A nanobody against a DeoR-like repressor sensor domain

An arginine projects from a helix near the end of the target, the C-terminal sensor domain of a DeoR-like transcriptional repressor from Eubacteriales. The starting binder, a 112-residue nanobody, covers that helix and the loop after it. All structures and effects on binding here are computed, not measured.

Target: MSRFHYDKAFFGASAVDASFGASATREIEAAVKRCVYANVEESYLLADHTKFGKKNLIKYNDVSEYQLIFTDEELETEQKNKVIRQGGRFCE

Starting binder: EVQLVESGGGLVQAGGSLRLSCVASGISIRNKMMAWYRQPPGNERDWVATIDDDETYYADSVKGRFTVSRDNAKNTLYLQMNSLEPEDTATYYCWDYQRRIWGQGTLVTVSS

In silico complex, binder last:
């Protein structure tokens, strides 16, 4: 991973909370995501509606740190608004 | 057409204060979700603050020092910036979430 030089990275997530951010259950997963985030110029989040409103133990990003967030059409408007209020921006 | 025009930027000493304005034309900002972002030199735009109706939200780096507000009669969004630090140096942008439009930006330079 340290040999990769990317301008952009696309991240999946299992848990995205508006105020807590993106989080993982395992420290190794969180550490890898923090490392990739630190080594790219632009970061994007890919998370379907089932991932929002959830917290795992280990935070690794604020929602505002992603250039854009990609989700599906089933994400409830109020859940989307909670993320937007914390500086998240959705692709639309 | 709809425009957002920021002003109030300038050169200020560390510890000083500035108030930024974002005047909207072609649309009312009354009770709308609006935000301030900033782009430090050579970096990406960072979220600073959001106002939604009367509720306000802030990035941790500015909490307690910056205040977002609006004047509905003047159709203007404000950012009061106190206790400025050199790390606050950036071009500040107003953002309209609904219409997804940016203003032109206003430059704030904080010297030590």
């Amino acid at each position: 991973m340290s040999r990769f030089h990317y301008d952009k990275a696309f991240f999946g997530a299992s848990a995205v909370d508006a105020s807590f951010g993106a989080s993982a259950t395992r420290e190794i997963e969180a550490a890898v995501k923090r490392c990739v985030y630190a080594n790219v110029e632009e970061s994007y989040l890919l998370a379907d509606h089932t991932k929002f409103g959830k917290k795992n133990l280990i935070k690794y990003n604020d929602v505002s740190e992603y250039q854009l967030i990609f989700t599906d059409e089933e994400l409830e408007t109020e859940q989307k608004n909670k993320v937007i209020r914390q500086g998240g921006r959705f692709c639309e | 057409e709809v425009q957002l025009v920021e002003s109030g930027g300038g050169l200020v000493q560390a510890g000083g204060s500035l108030r930024l304005s974002c005047v909207a034309s072609g649309i009312s900002i009354r009770n709308k979700m609006m935000a301030w972002y900033r782009q430090p030199p050579g970096n990406e735009r960072d979220w600073v603050a959001t106002i939604d109706d009367d509720e306000t939200y802030y990035a941790d780096s500015v909490k307690g020092r910056f205040t977002v507000s609006r004047d509905n009669a003047k159709n203007t969004l404000y950012l009061q910036m106190n206790s400025l630090e050199p790390e606050d140096t950036a071009t500040y942008y107003c953002w309209d979430y609904q219409r997804r439009i940016w203003g032109q930006g206003t430059l704030v330079t904080v010297s030590s």

Numbering runs sequentially along each chain and follows no antibody scheme. Each step edits the baseline, the best design so far.

Step 1. Binder Asp52, in CDR2, forms a salt bridge with that arginine, target Arg85. Before it is ordered, does Asp52 to Ser hurt binding? Prediction: yes, binding suffers greatly. No reliable bound pose emerges, probably because a neutral serine cannot replace the charge pairing.

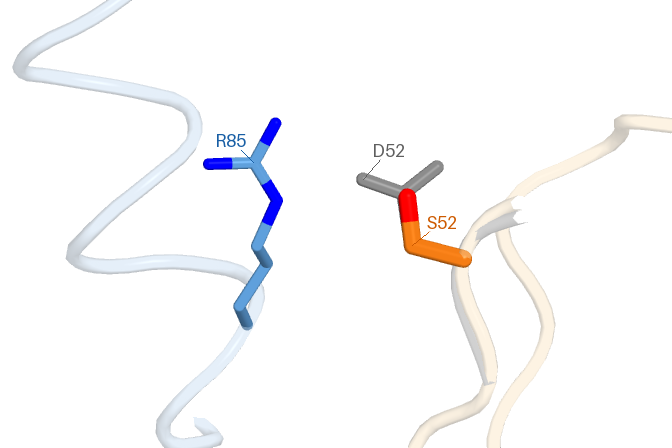
Asp52 to Ser near target Arg85, overlaid on the baseline pose, with the old side chain gray, the new one orange and target residues blue. Here and below, any dashes link polar atoms that lie close in one sampled model; the text counts only contacts that most of the models share.

Step 2. Binder Tyr57, also in CDR2, rests against target Arg85. What is the expected effect of Tyr57 to Phe? Prediction: sharply diminished binding. The complex becomes uncertain. Only a hydroxyl is removed, which suggests that it matters, though the contacts do not show why.

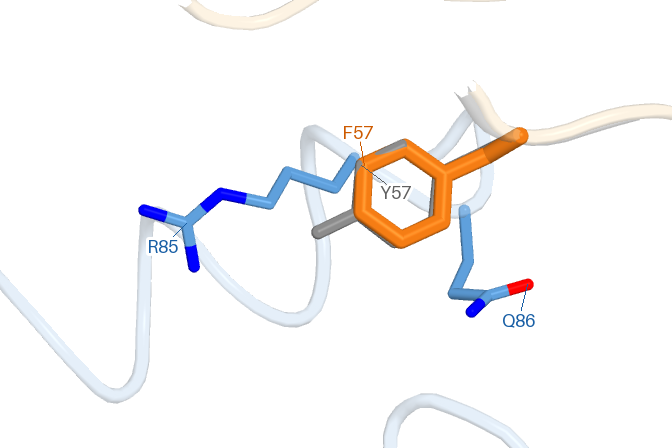
Tyr57 to Phe on the baseline pose, with target Arg85 and Gln86.

Step 3. In CDR3, binder Tyr97 lies against target Ile84 and hydrogen-bonds to its backbone. Is binding preserved with Tyr97 to Leu? Prediction: no, it is greatly reduced. The binder has no convincing placement. Leucine cannot make the hydrogen bond, which may matter in this particular baseline, or its shape may fit poorly.

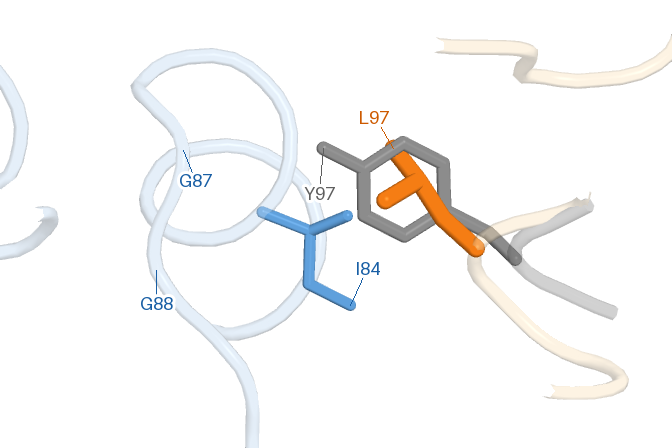
Tyr97 to Leu on the baseline pose, with target Ile84, Gly87 and Gly88.

Step 4. Binder Asp52 pairs with target Arg85. Does Asp52 to Asn deserve priority? Prediction: no, binding falls steeply. No dependable pose remains. Asparagine keeps roughly the shape of aspartate, so the negative charge appears to be what counts.

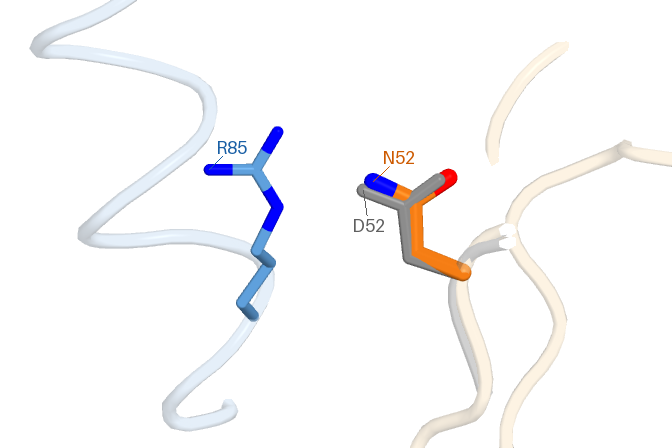
Asp52 to Asn on the baseline pose, with target Arg85.

Step 5. Binder Arg100, in CDR3, hydrogen-bonds to the backbone of target Phe90. Does Arg100 to Gln make a weaker binder? Prediction: no, a stronger one, and it becomes the baseline. Gln100 only grazes target Glu92, and binder Tyr97 loses its hydrogen bond to target Ile84. These contacts do not explain the gain, though shedding a positive charge near target Arg89 might help.

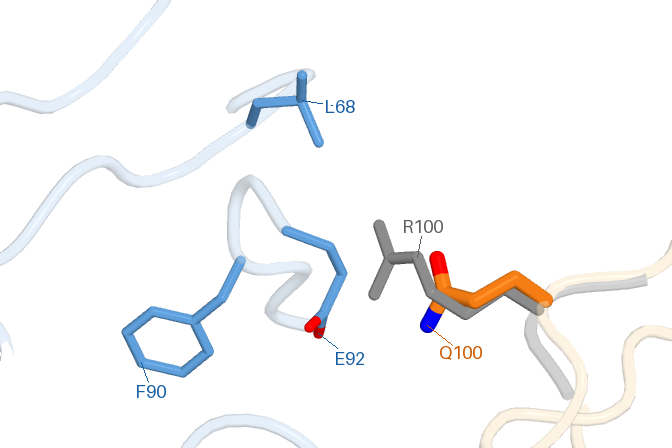
Arg100 to Gln, with target Leu68, Phe90 and Glu92.

Step 6. Binder Tyr97 now simply leans on target Ile84. Is the Tyr97 to Ile variant a poorer binder than the baseline? Prediction: no, about equivalent, so the baseline stays. Isoleucine touches the same residue, suggesting that the aromatic ring is dispensable here.

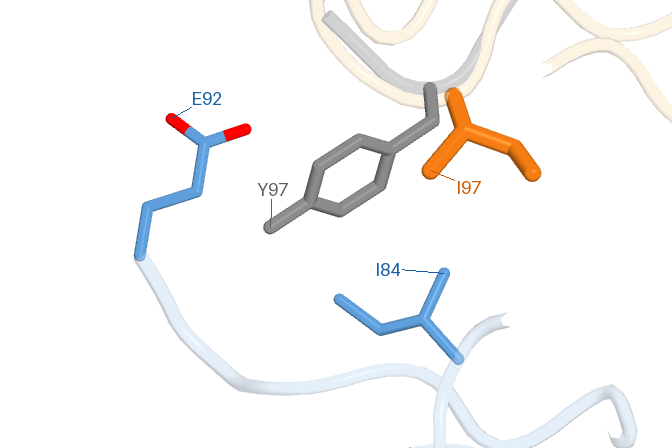
Tyr97 to Ile, with target Ile84 and Glu92.

Step 7. Binder Tyr97 still meets target Ile84. Does Tyr97 to Asn hurt binding? Prediction: no, it helps, and the edit is kept. Asn97 holds that contact, and binder Trp95 now reaches Ile84 too. A small polar side chain may let the tryptophan settle closer.

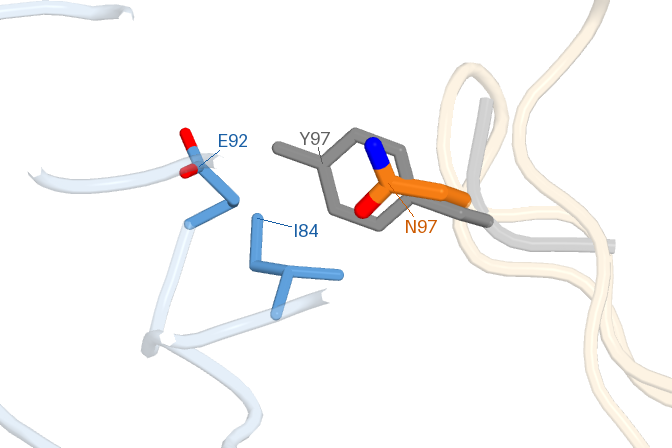
Tyr97 to Asn, with target Ile84 and Glu92.

Step 8. Binder Asp52 now presses against target Arg85 as well as forming the salt bridge. What should be expected of Asp52 to Thr? Prediction: greatly diminished binding. The pose is again unreliable. Threonine, like serine and asparagine, lacks the charge that this site seems to need.

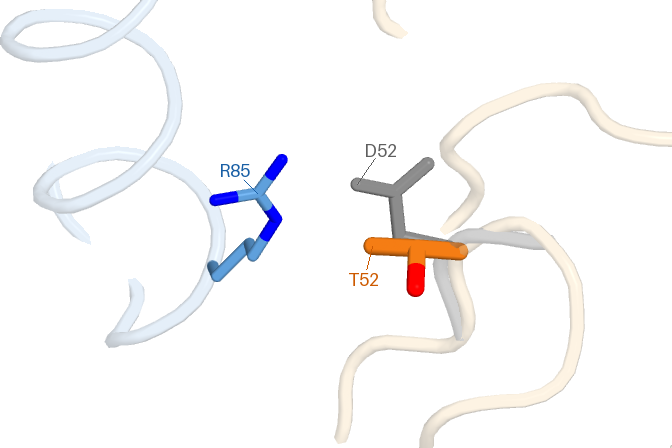
Asp52 to Thr on the baseline pose, with target Arg85.

Step 9. Binder Thr50, in CDR2, touches target Arg85 and hydrogen-bonds to its backbone. Is binding preserved with Thr50 to Val? Prediction: no, it is much reduced. No trustworthy complex results. Valine is similar in size but has a methyl in place of the hydroxyl, so polarity probably matters beside this backbone.

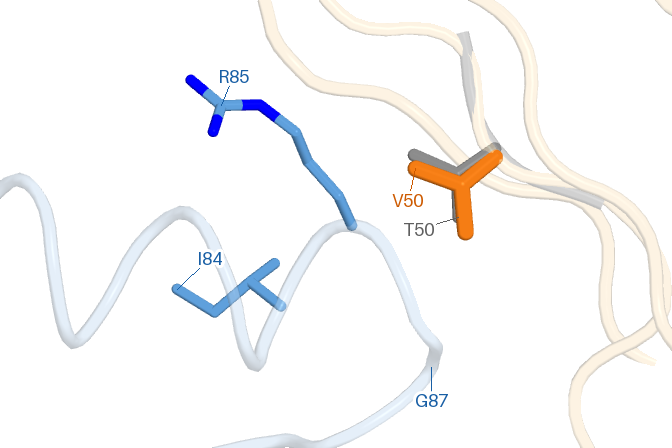
Thr50 to Val on the baseline pose, with target Ile84, Arg85 and Gly87.

Step 10. Binder Thr50 has the same hold on target Arg85. Should Thr50 to Ala be prioritized? Prediction: no, binding falls sharply. The binder cannot be placed with confidence, plausibly because alanine gives up both the hydroxyl and some bulk.

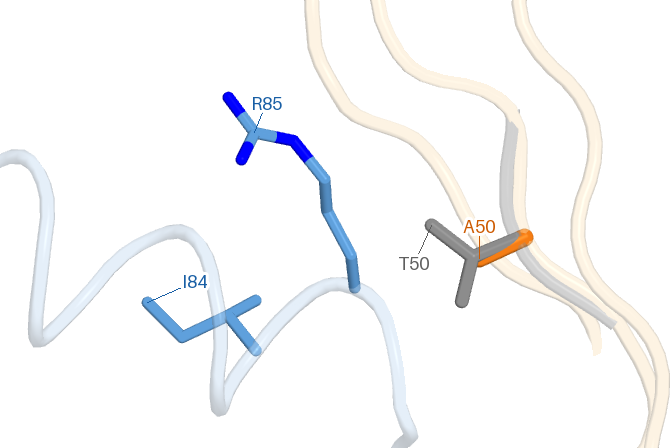
Thr50 to Ala on the baseline pose, with target Ile84 and Arg85.

Step 11. In CDR1, binder Ser28 and Lys32 make no lasting target contact, while Met33 touches target Asn81, Ile84 and Arg85. Do Ser28 to Thr, Lys32 to Asn and Met33 to Ile together weaken binding? Prediction: no, they strengthen it, and all three enter the baseline. Ile33 meets only Asn81 and Ile84, while Thr28 and Asn32 form no stable contact. The compact isoleucine may suit the helix surface, but this step cannot apportion the credit.

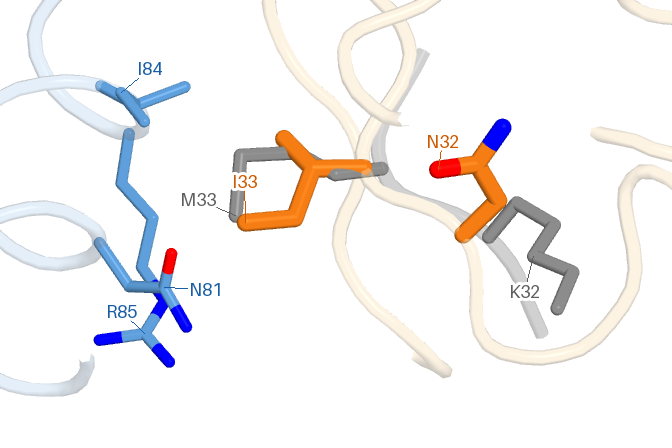
Met33 to Ile and Lys32 to Asn, with target Asn81, Ile84 and Arg85.

Step 12. Binder Tyr57 still lies along target Arg85. Is the Tyr57 to Arg variant a poorer binder than the baseline? Prediction: yes, poorer. Arg57 touches target Arg85 and Gln86, and binder Glu55 gains a salt bridge to Arg85. Losing the tyrosine and bringing two positive side chains together may outweigh those additions.

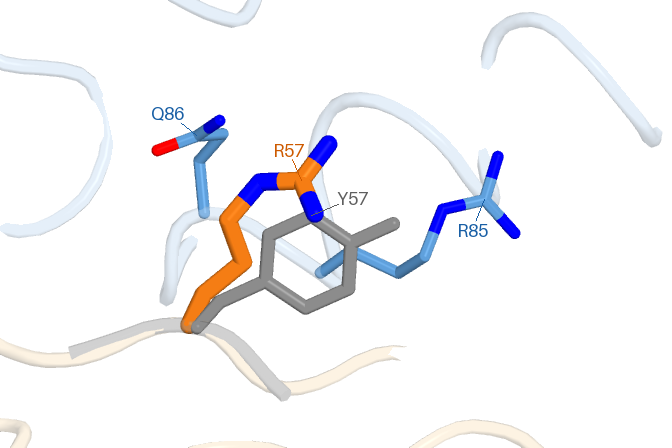
Tyr57 to Arg, with target Arg85 and Gln86.

Step 13. Binder Arg30 in CDR1, and Gln98 and Arg99 in CDR3, have no consistent target contact. Do Arg30 to Lys, Gln98 to Asp and Arg99 to Asn together hurt binding? Prediction: no, they are essentially neutral, and the baseline stays. The replacements do not engage the target either, which probably explains the result, although binder Trp95 slips off target Ile84.

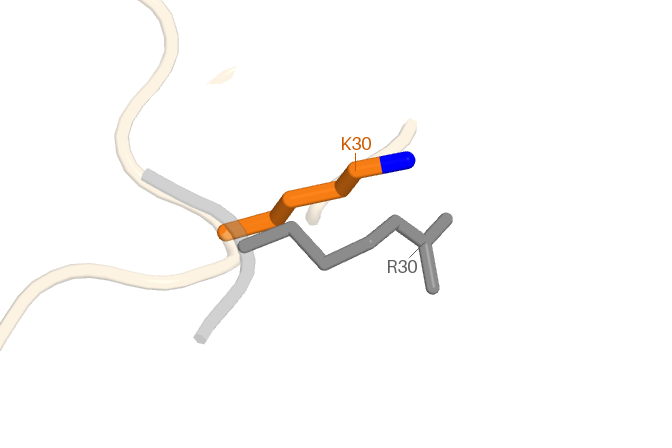
Arg30 to Lys, with no target residue near enough to draw.

Step 14. Binder Ile33 sits against target Asn81 and Ile84. What is the expected effect of Ile33 to Met? Prediction: diminished binding. Methionine again reaches target Arg85 as well, and binder Thr50 regains a hydrogen bond to that residue's backbone, but binder Gln100 loses contact with target Glu92. This reversal isolates position 33 and suggests that isoleucine contributes to the gain in step 11, perhaps by being less flexible.

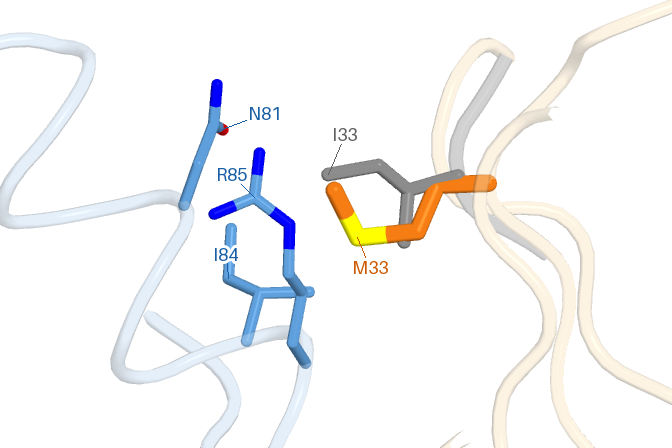
Ile33 to Met, with target Asn81, Ile84 and Arg85.

Step 15. Binder Ile33 remains on target Asn81 and Ile84. Does Ile33 to Tyr make a weaker binder? Prediction: yes, weaker. Tyr33 keeps both contacts and also touches and hydrogen-bonds to target Arg85. Binder Tyr37 gains a hydrogen bond to target Arg89, and binder Glu44 no longer sits near the like-charged target Glu42. However, binder Asp52 loses its packing and salt bridge with Arg85, so the bulky ring may disrupt a pairing worth more than these gains.

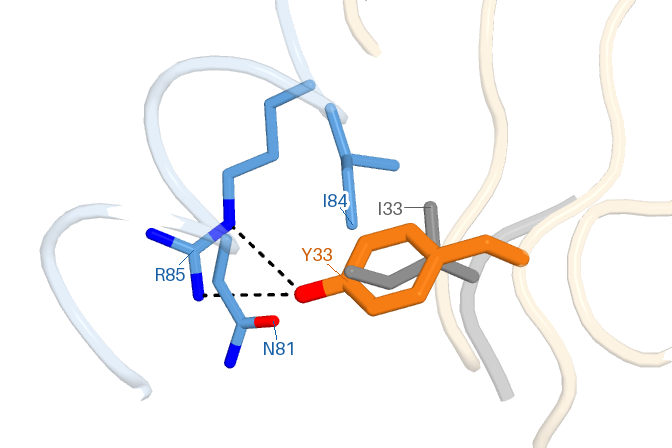
Ile33 to Tyr, with target Asn81, Ile84 and Arg85.

Step 16. Binder Trp95, in CDR3, spans target Ile84 and Arg89. Is binding preserved with Trp95 to Asp? Prediction: no, it is reduced. Asp95 forms a salt bridge with Arg89 but misses Ile84, and binder Gln100 parts from target Glu92. The new charge pair apparently cannot replace the broad indole surface.

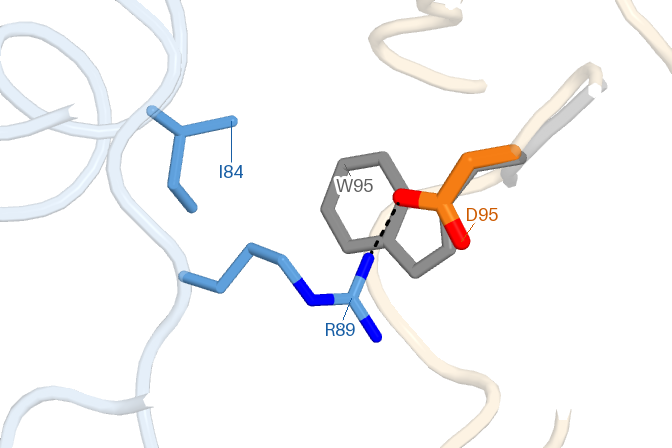
Trp95 to Asp, with target Ile84 and Arg89.

Step 17. In this baseline, binder Thr50 touches target Arg85 without the backbone hydrogen bond. Should Thr50 to Gln be prioritized? Prediction: no, binding falls steeply. No credible pose is found. Glutamine is polar but longer, so taken with valine and alanine it suggests that both the size and the polarity of threonine matter.

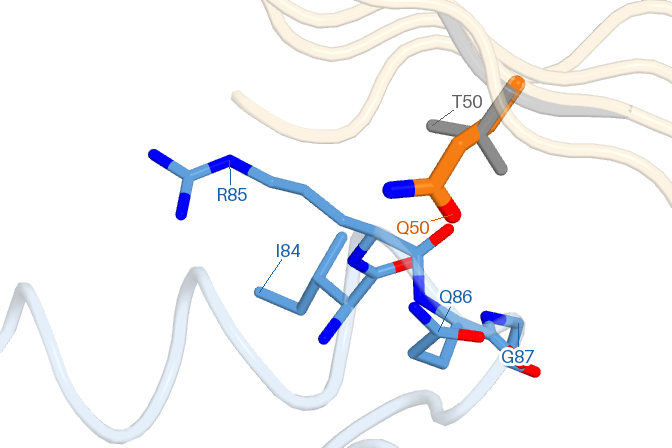
Thr50 to Gln on the baseline pose, with target Ile84, Arg85, Gln86 and Gly87.

The best design comes from step 11 and carries Ser28 to Thr, Lys32 to Asn, Met33 to Ile, Tyr97 to Asn and Arg100 to Gln. It is predicted to bind far better than the start, with moderate confidence in the interface.

Final binder: EVQLVESGGGLVQAGGSLRLSCVASGITIRNNIMAWYRQPPGNERDWVATIDDDETYYADSVKGRFTVSRDNAKNTLYLQMNSLEPEDTATYYCWDNQRQIWGQGTLVTVSS

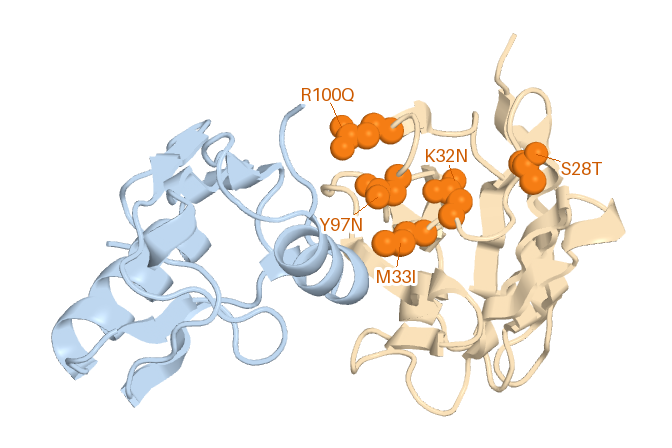
The final complex, with the target pale blue, the binder pale orange and side chains that differ from the start as orange spheres.

Above all, the predictions favor keeping the CDR2 residues around target Arg85: a negatively charged Asp52, a small polar Thr50 and Tyr57 with its hydroxyl. Around target Ile84 they favor a compact hydrophobic Ile33, a broad aromatic Trp95 and a small polar Asn97 on the binder. At binder position 100 they prefer neutral glutamine to arginine; in the final model it hydrogen-bonds to the backbone of target Phe90 and touches Glu92.

The binder's framework also contributes contacts, though no edit tests them. Tyr37 hydrogen-bonds to the backbone of target Gly87 and joins Trp102 against target Arg89, while Trp47 covers target Ser64, Gln86 and Gly87.

The predictions argue against neutralizing binder position 52, replacing Thr50 or Tyr57, putting a long or bulky side chain at 33, or trading Trp95 for an acid. Leucine at 97 also fares badly in the starting design. New hydrogen bonds and salt bridges bring no predicted benefit here when they cost the existing fit around target Ile84 and Arg85.